# A minibinder against a fungal TPR-like protein

The starting design was a 78-residue minibinder modelled against a TPR-like protein from Agaricomycotina, whose sequence here may be a single domain.

Target: MEALLTLEEGTRKLEEGDVEGARVLYQRSVDVKRNASNLFNLGVTKYHAKDFDGAIENWKESIELQPDSPDAHTNLASAYIMNPVPKPQLALQHLRIAVQLSPQDPEIAFNLAAVLEACGQLEESLKYYTLSKENGVERAAVHIRNVSAKILGERAKTQAASDGTHKDNNQ

Starting design: MSKEELARFLFEKFRERFRSSGDKSERSFHFELFKALFPEFSDLSEEEFIAAVFTDNPPSDLLYAFALFYMLFKQPRI

Modelled complex:
């Protein structure tokens, strides 16, 4: 009961732009009842307050308590992407989980595709841009065309380099 | 707040985070992600990308793209 009232007040403060007030109230909610929802919300306030490591720790614990939250995985991935020392492989791990949990969410699929493209994983990137477009992100059509062209260009380079050997089949 | 004022605010938030990055390889990932998100800038060099982040008045199309980049990855889900 007290934790629910504190959580609701903390959310209102965040909507009003009082990030530190929201953080204090969400911290109190966690102290009363340490559950996935309270940890998730505390992480959001820490992220807004630029305590990115604190947000990551809160979202990791939230996922331990409730591993089936696509929003927690998505937020954690964003923190890994936008970290001063980015961790794109950890971000991909969580974005893949998020898209499996919420395959109809076109923005999760779009973000996964963009990170895959930036990491050079073009075939998998194309798959998720296509899913994003199928789920309503029309701008993904441009990305599908561009990634498809990159794939064809890479295939042309690989074909020219691989003439006379079969070891290229291991890719 | 006007659309331009909002975009400027978001751009400043993006570059505050980007400027705190100390390693050139870390900036290269953000540059590649930026080009993935905004293919209209596919011809942008990494040097031009970095220079635009450190200038006060980047071209307005770049400023809006930086603002959108920040929104996509710095606005946590609730």
């Amino acid at each position: 009961m007290e934790a629910l009232l504190t959580l609701e007040e903390g959310t209102r403060k965040l909507e009003e732009g009082d990030v530190e007030g929201a953080r204090v109230l969400y911290q109190r909610s966690v102290d009363v009842k340490r559950n996935a929802s309270n940890l998730f919300n505390l992480g959001v306030t820490k992220y807004h307050a630029k305590d990115f490591d604190g947000a990551i720790e809160n979202w990791k614990e939230s996922i331990e308590l409730q591993p089936d939250s696509p929003d927690a995985h998505t937020n954690l991935a964003s923190a890994y992407i936008m970290n001063p020392v980015p961790k794109p492989q950890l971000a991909l791990q969580h974005l893949r989980i998020a898209v499996q949990l919420s395959p109809q969410d076109p923005e999760i699929a779009f973000n996964l595709a963009a990170v895959l493209e930036a990491c050079g994983q073009l075939e998998e990137s194309l798959k998720y841009y296509t899913l994003s477009k199928e789920n309503g992100v029309e701008r993904a059509a441009v990305h599908i065309r561009n990634v498809s062209a990159k794939i064809l260009g890479e295939r042309a380079k690989t074909q020219a380099a691989s003439d006379g050997t079969h070891k290229d089949n291991n890719q | 707040m006007s659309k331009e004022e909002l975009a400027r605010f978001l751009f400043e938030k993006f570059r505050e985070r980007f400027r705190s990055s100390g390693d050139k390889s870390e900036r290269s990932f953000h540059f590649e992600l930026f080009k993935a998100l905004f293919p209209e800038f596919s011809d942008l060099s990494e040097e031009e990308f970095i220079a635009a982040v450190f200038t006060d008045n980047p071209p307005s199309d770049l400023l809006y793209a930086f603002a959108l980049f920040y929104m996509l990855f710095k606005q946590p889900r609730i």

Binder helix 2 laid F29, L33 and L37 along a nonpolar target patch including I81, P86, A114, V115 and A118. F73 of helix 4 sat against target I81 and M82, and R77, in the following loop, paired with target D71 and D105. All structures and outcomes here were computed, and none was measured at the bench. Edits always refer to binder residues.

## E26Q + F73V

E26 in helix 2 rested on target V85 and P86. F73 touched target I81, M82 and N111, and its backbone hydrogen-bonded to Y47. This candidate underperformed the starting design in silico and could not be placed reliably. Valine may have been too small to replace the ring, though E26Q could have contributed.

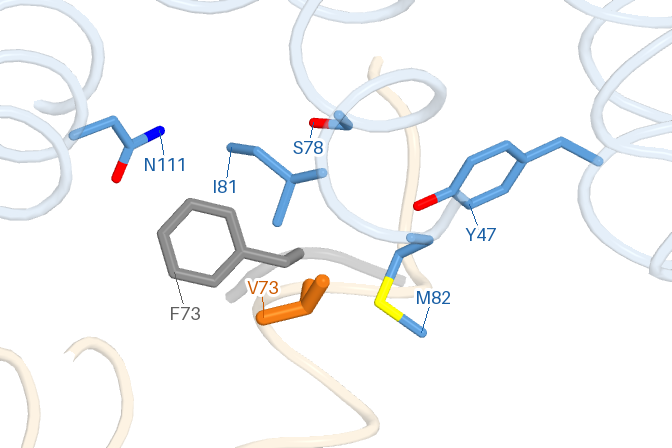
F73V beside target Y47, I81, M82 and N111, with the old side chain gray, the new one orange and target residues blue. Each close-up shows one of several predicted models, with close polar atoms joined by dashes; the text follows the consensus of the predictions, so the two can differ.

## K13E + E26D + H30F

K13 in helix 1 had no steady partner. E26 lay on target V85 and P86, while H30 in helix 2 touched P86 and hydrogen-bonded to the I81 backbone. The candidate outperformed the start in silico and became the best design so far.

E13 formed a salt bridge with target K50, a role binder E16 gave up. D26 and F30 both leaned on target P86, and binder Y70 reached target M82, while binder S21 and F29 lost touch with target P84 and I81 respectively. An acid facing lysine and a ring against proline are both plausible gains, but neither was tested alone.

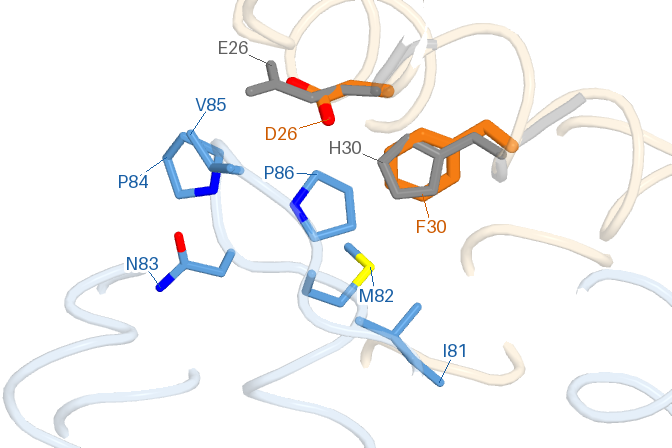
H30F and E26D near target I81, P84, V85 and P86.

## L37Q

L37 in helix 2 sat against target A114. With this single edit the design underperformed badly in silico, and no dependable pose emerged. A polar amide probably suited alanine's methyl group poorly, although leucine may also have supported the binder's own fold.

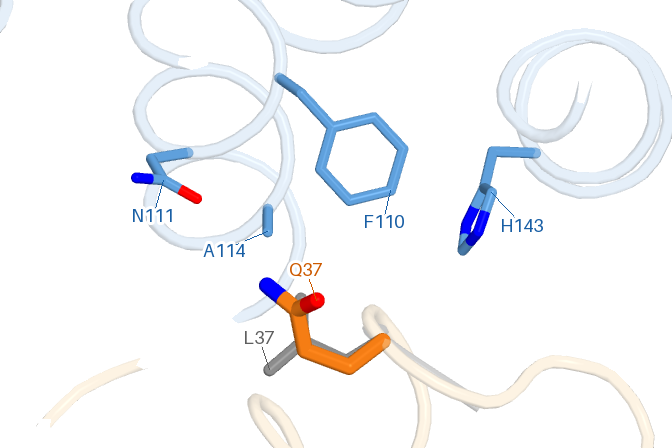
L37Q near target F110, N111, A114 and H143.

## L72Q + F73W

L72 in helix 4 made no lasting target contact. Its neighbor F73 touched target I81 and M82, with a backbone hydrogen bond to Y47. In silico, the pair outperformed the best design so far by a wide margin, and both edits were carried forward.

Q72 hydrogen-bonded to target N111. W73 kept the old contacts and extended to target S78, N111 and V115. Binder F29 regained target I81 and binder S21 bonded to the target P84 backbone, though binder P76 left target W59. The larger ring likely filled the site better while the amide supplied a polar partner; their shares could not be separated.

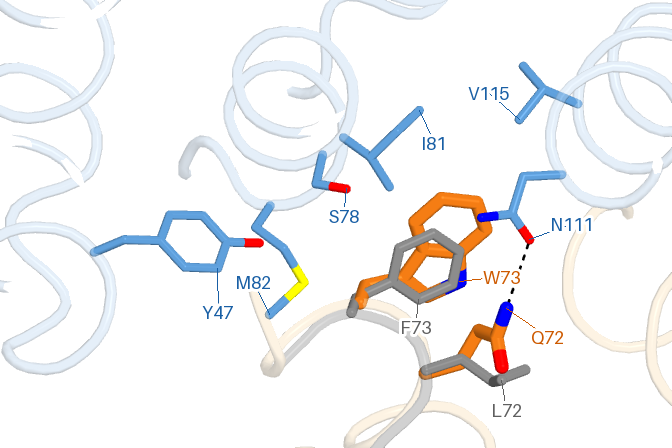
F73W and L72Q among target Y47, S78, I81, M82, N111 and V115.

## E13I + P76T

E13 held the salt bridge to target K50, and P76, in the loop after helix 4, lay against target Y47 and H48. The result underperformed in silico. I13 still touched K50 but could not pair with its charge. T76 contacted target Y47 and N75 and hydrogen-bonded to H48. Losing the charge pair or proline's rigidity may have outweighed that new bond.

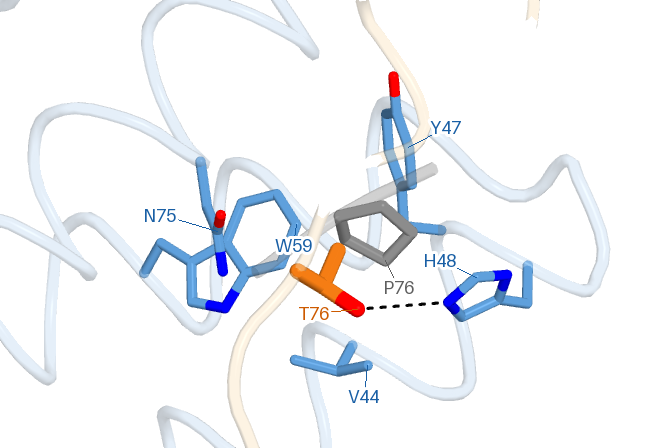
P76T near target Y47, H48, W59 and N75.

## F29V + L37Y

F29 spanned target I81, P86, P88 and A118, and L37 met target A114. This candidate heavily underperformed the best design so far in silico, with its placement left uncertain. Valine probably covered too little of the nonpolar patch, tyrosine may have crowded A114, or both.

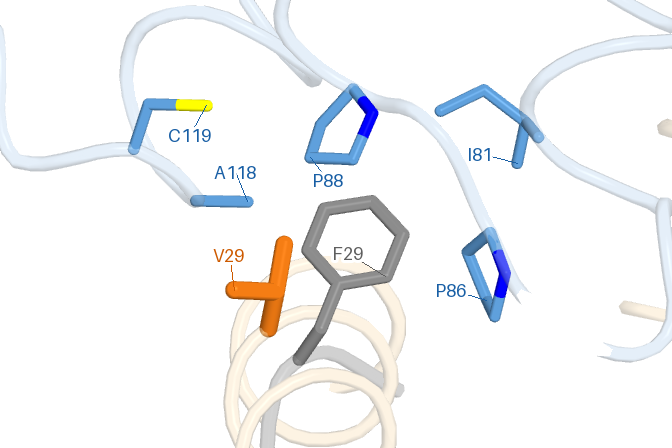
F29V facing target I81, P86, P88 and A118.

## F29L + E32L + P39A

F29 covered the patch around target P86 and P88. E32 in helix 2 touched target A118, and P39, in the next loop, touched target V142 and H143. In silico the combination underperformed severely and yielded no trustworthy pose. Leucine may have been a poor substitute for a flat ring against prolines, but a lost surface charge and a looser loop were also possible causes.

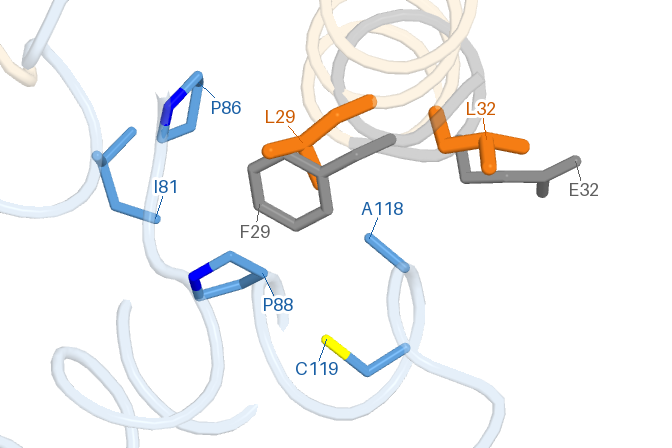
F29L and E32L near target I81, P86, P88 and A118.

## F29W + E32S + L33F

F29 and E32 both touched target A118, while L33, also in helix 2, lay across target A114, V115 and A118. The candidate underperformed in silico.

W29 added target C119, F33 added I81, and S32 stayed on A118. Binder R17 and S20 also gained contacts. However, binder F30 left target P86, and binder A36 and L37 left A114, suggesting that the bulkier rings propped helix 2 away from the surface.

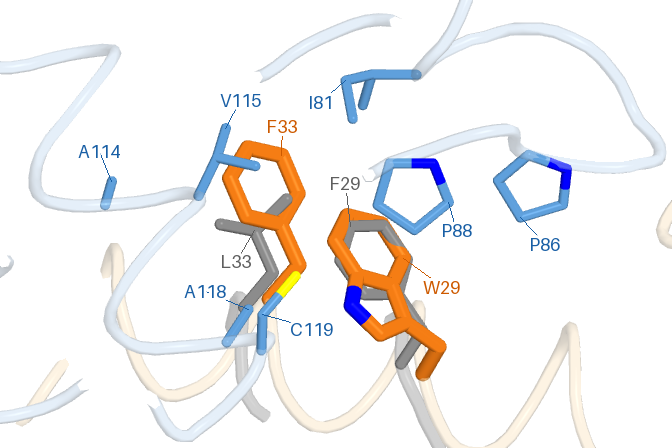
F29W and L33F against target I81, P86, A114, V115, A118 and C119.

## S21D + L33A + A36D

Loop residue S21 hydrogen-bonded to the target P84 backbone, and L33 covered target A114, V115 and A118. A36 in helix 2 touched target A114 and E117, its backbone bonding to H143. Together the edits underperformed by a large margin in silico, leaving the binder's position unresolved. A33 probably left a gap, and D36 would have set an acid beside target E117, though no single edit could be blamed.

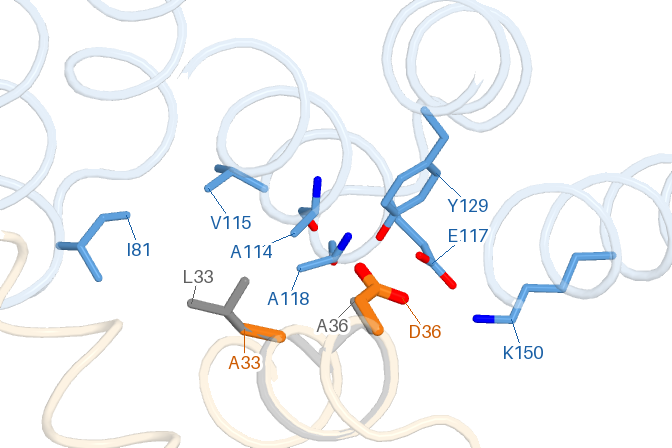
A36D and L33A, overlaid on the earlier design's pose, near target A114, V115, E117 and A118.

## R77H

R77 formed salt bridges with target D71, D105 and E107, touched T74 and I108, and bonded to N75 through its backbone. Histidine underperformed arginine in silico. H77 kept the backbone bond and stayed against D71 and T74, but the salt bridges and I108 contact vanished, as did binder S21's hydrogen bond. Shorter and mostly neutral, histidine likely could not satisfy this acidic cluster.

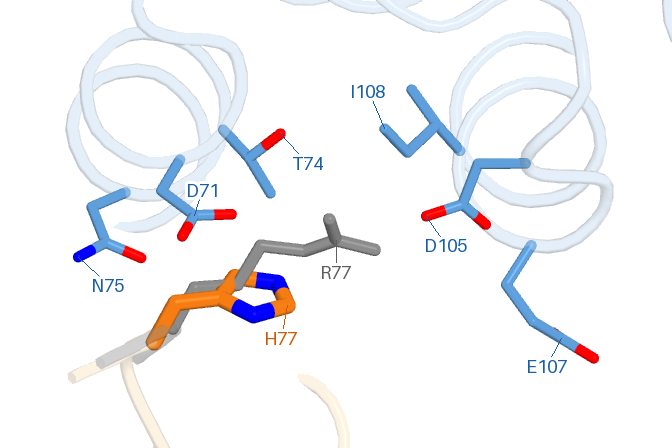
R77H among target D71, T74, N75, D105, E107 and I108.

## A36D + R77L

A36 sat by target A114 and E117, and R77 engaged the target's acidic cluster. The candidate underperformed drastically in silico, and no credible pose was found. Leucine cannot make salt bridges, and D36 may have been repelled by E117. The drop exceeded that for R77H, but either edit could account for the difference.

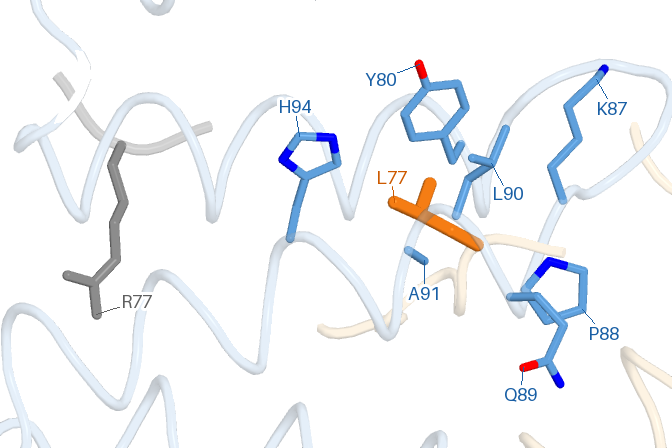
R77L, overlaid on the earlier design's pose, with target Y80, K87, P88, Q89 and H94.

## K74S

K74 in helix 4 hydrogen-bonded to the backbone of target H48. Serine outperformed lysine in silico, making this candidate the best design so far.

S74 only grazed target Y47, H48 and M82. Binder R17 settled on target M82 and binder P76 returned to target W59, while binder S21 lost its hydrogen bond. The contacts gave no clear explanation; removing a long, positive side chain near target K50 may have let neighbors seat better.

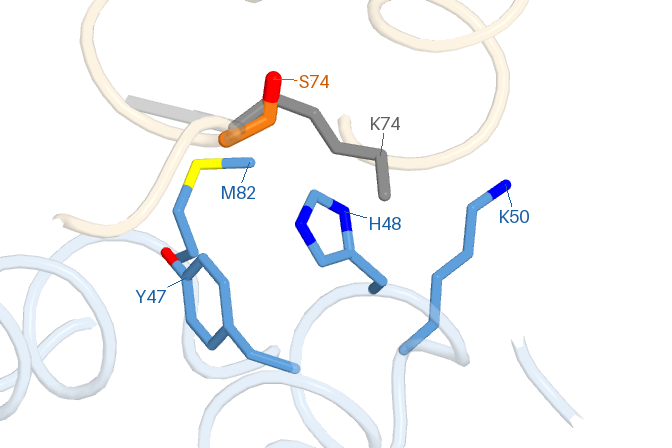
K74S near target Y47, H48, K50 and M82.

## D26I + Q72L + I78L

D26 touched target P86, Q72 hydrogen-bonded to target N111, and the terminal I78 brushed target F40, V44 and D71. In silico, this set greatly underperformed the best design so far. I26 stayed on P86 and L78 remained peripheral, but L72 had no stable partner and binder R17 slipped off target M82. The missing N111 bond was a likely contributor, although it was not isolated.

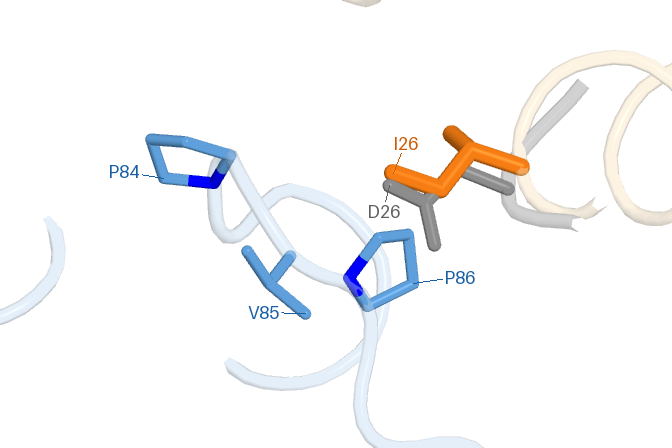
D26I beside target P84, V85 and P86.

## E13D + Y70F + Q72N

E13 paired with target K50, Y70 in helix 4 leaned on target M82, and Q72 bonded to target N111. The candidate underperformed in silico. D13, F70 and N72 preserved all these interactions, and binder S21 recovered its bond to target P84, so the contacts did not explain the decline. Shorter side chains may have reached their partners with poorer geometry.

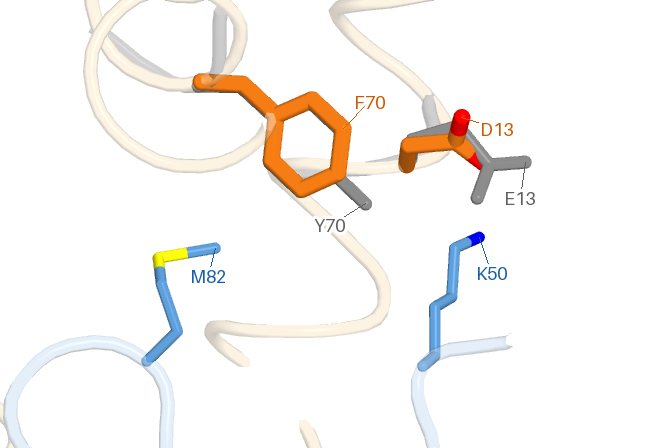
Y70F and E13D with target K50 and M82.

## S20E + L37I

S20 in helix 1 had no consistent target contact, and L37 rested on target A114. This candidate roughly matched the best design so far in silico and was not kept. E20 skimmed target P84, and I37 lightly touched target A114 and H143. Isoleucine, unlike glutamine or tyrosine, preserved leucine's size and nonpolar character, which may explain the tolerance.

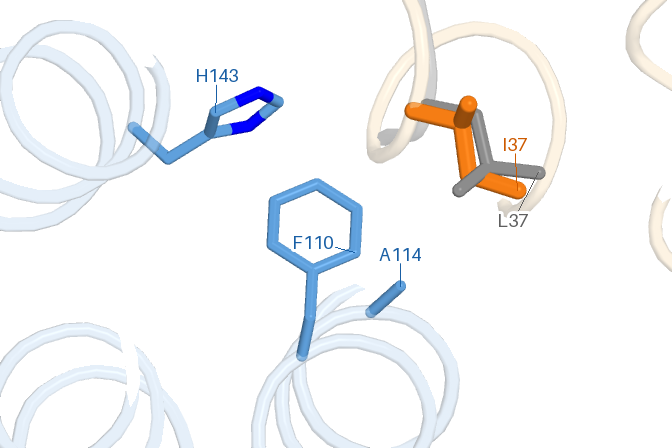
L37I near target F110, A114 and H143.

## The final design

The overall best carried K13E + E26D + H30F + L72Q + F73W + K74S. It far outperformed the start in silico, and its interface was predicted with confidence.

Final design: MSKEELARFLFEEFRERFRSSGDKSDRSFFFELFKALFPEFSDLSEEEFIAAVFTDNPPSDLLYAFALFYMQWSQPRI

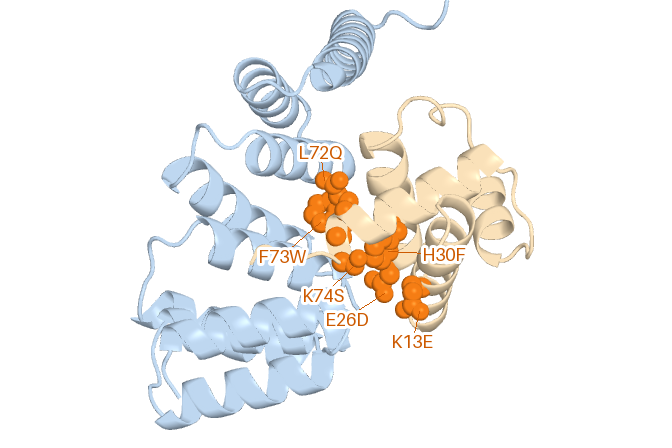
The final complex, with the target pale blue, the binder pale orange and side chains that differ from the start as orange spheres.

## What the target wants

The predictions favored a close-fitting nonpolar face on binder helix 2: F29 and F30 against target P86, L33 across A114, V115 and A118, a small residue at 36, and leucine or isoleucine at 37. On helix 4 they favored tryptophan at 73 against target I81 and M82, paired with glutamine at 72 for N111, and serine over lysine at 74. Around these, they favored arginine at 77 for target D71, D105 and E107, glutamate at 13 for K50, and proline at 76.

The predictions argued against a polar residue at binder position 37 and against losing the charge at 77, each tested alone. Less certainly, because the edits came in groups, they disfavored shrinking 29, 33 or 73, enlarging 29 and 33 together, returning 72 to leucine, and placing an acid at 36 beside target E117.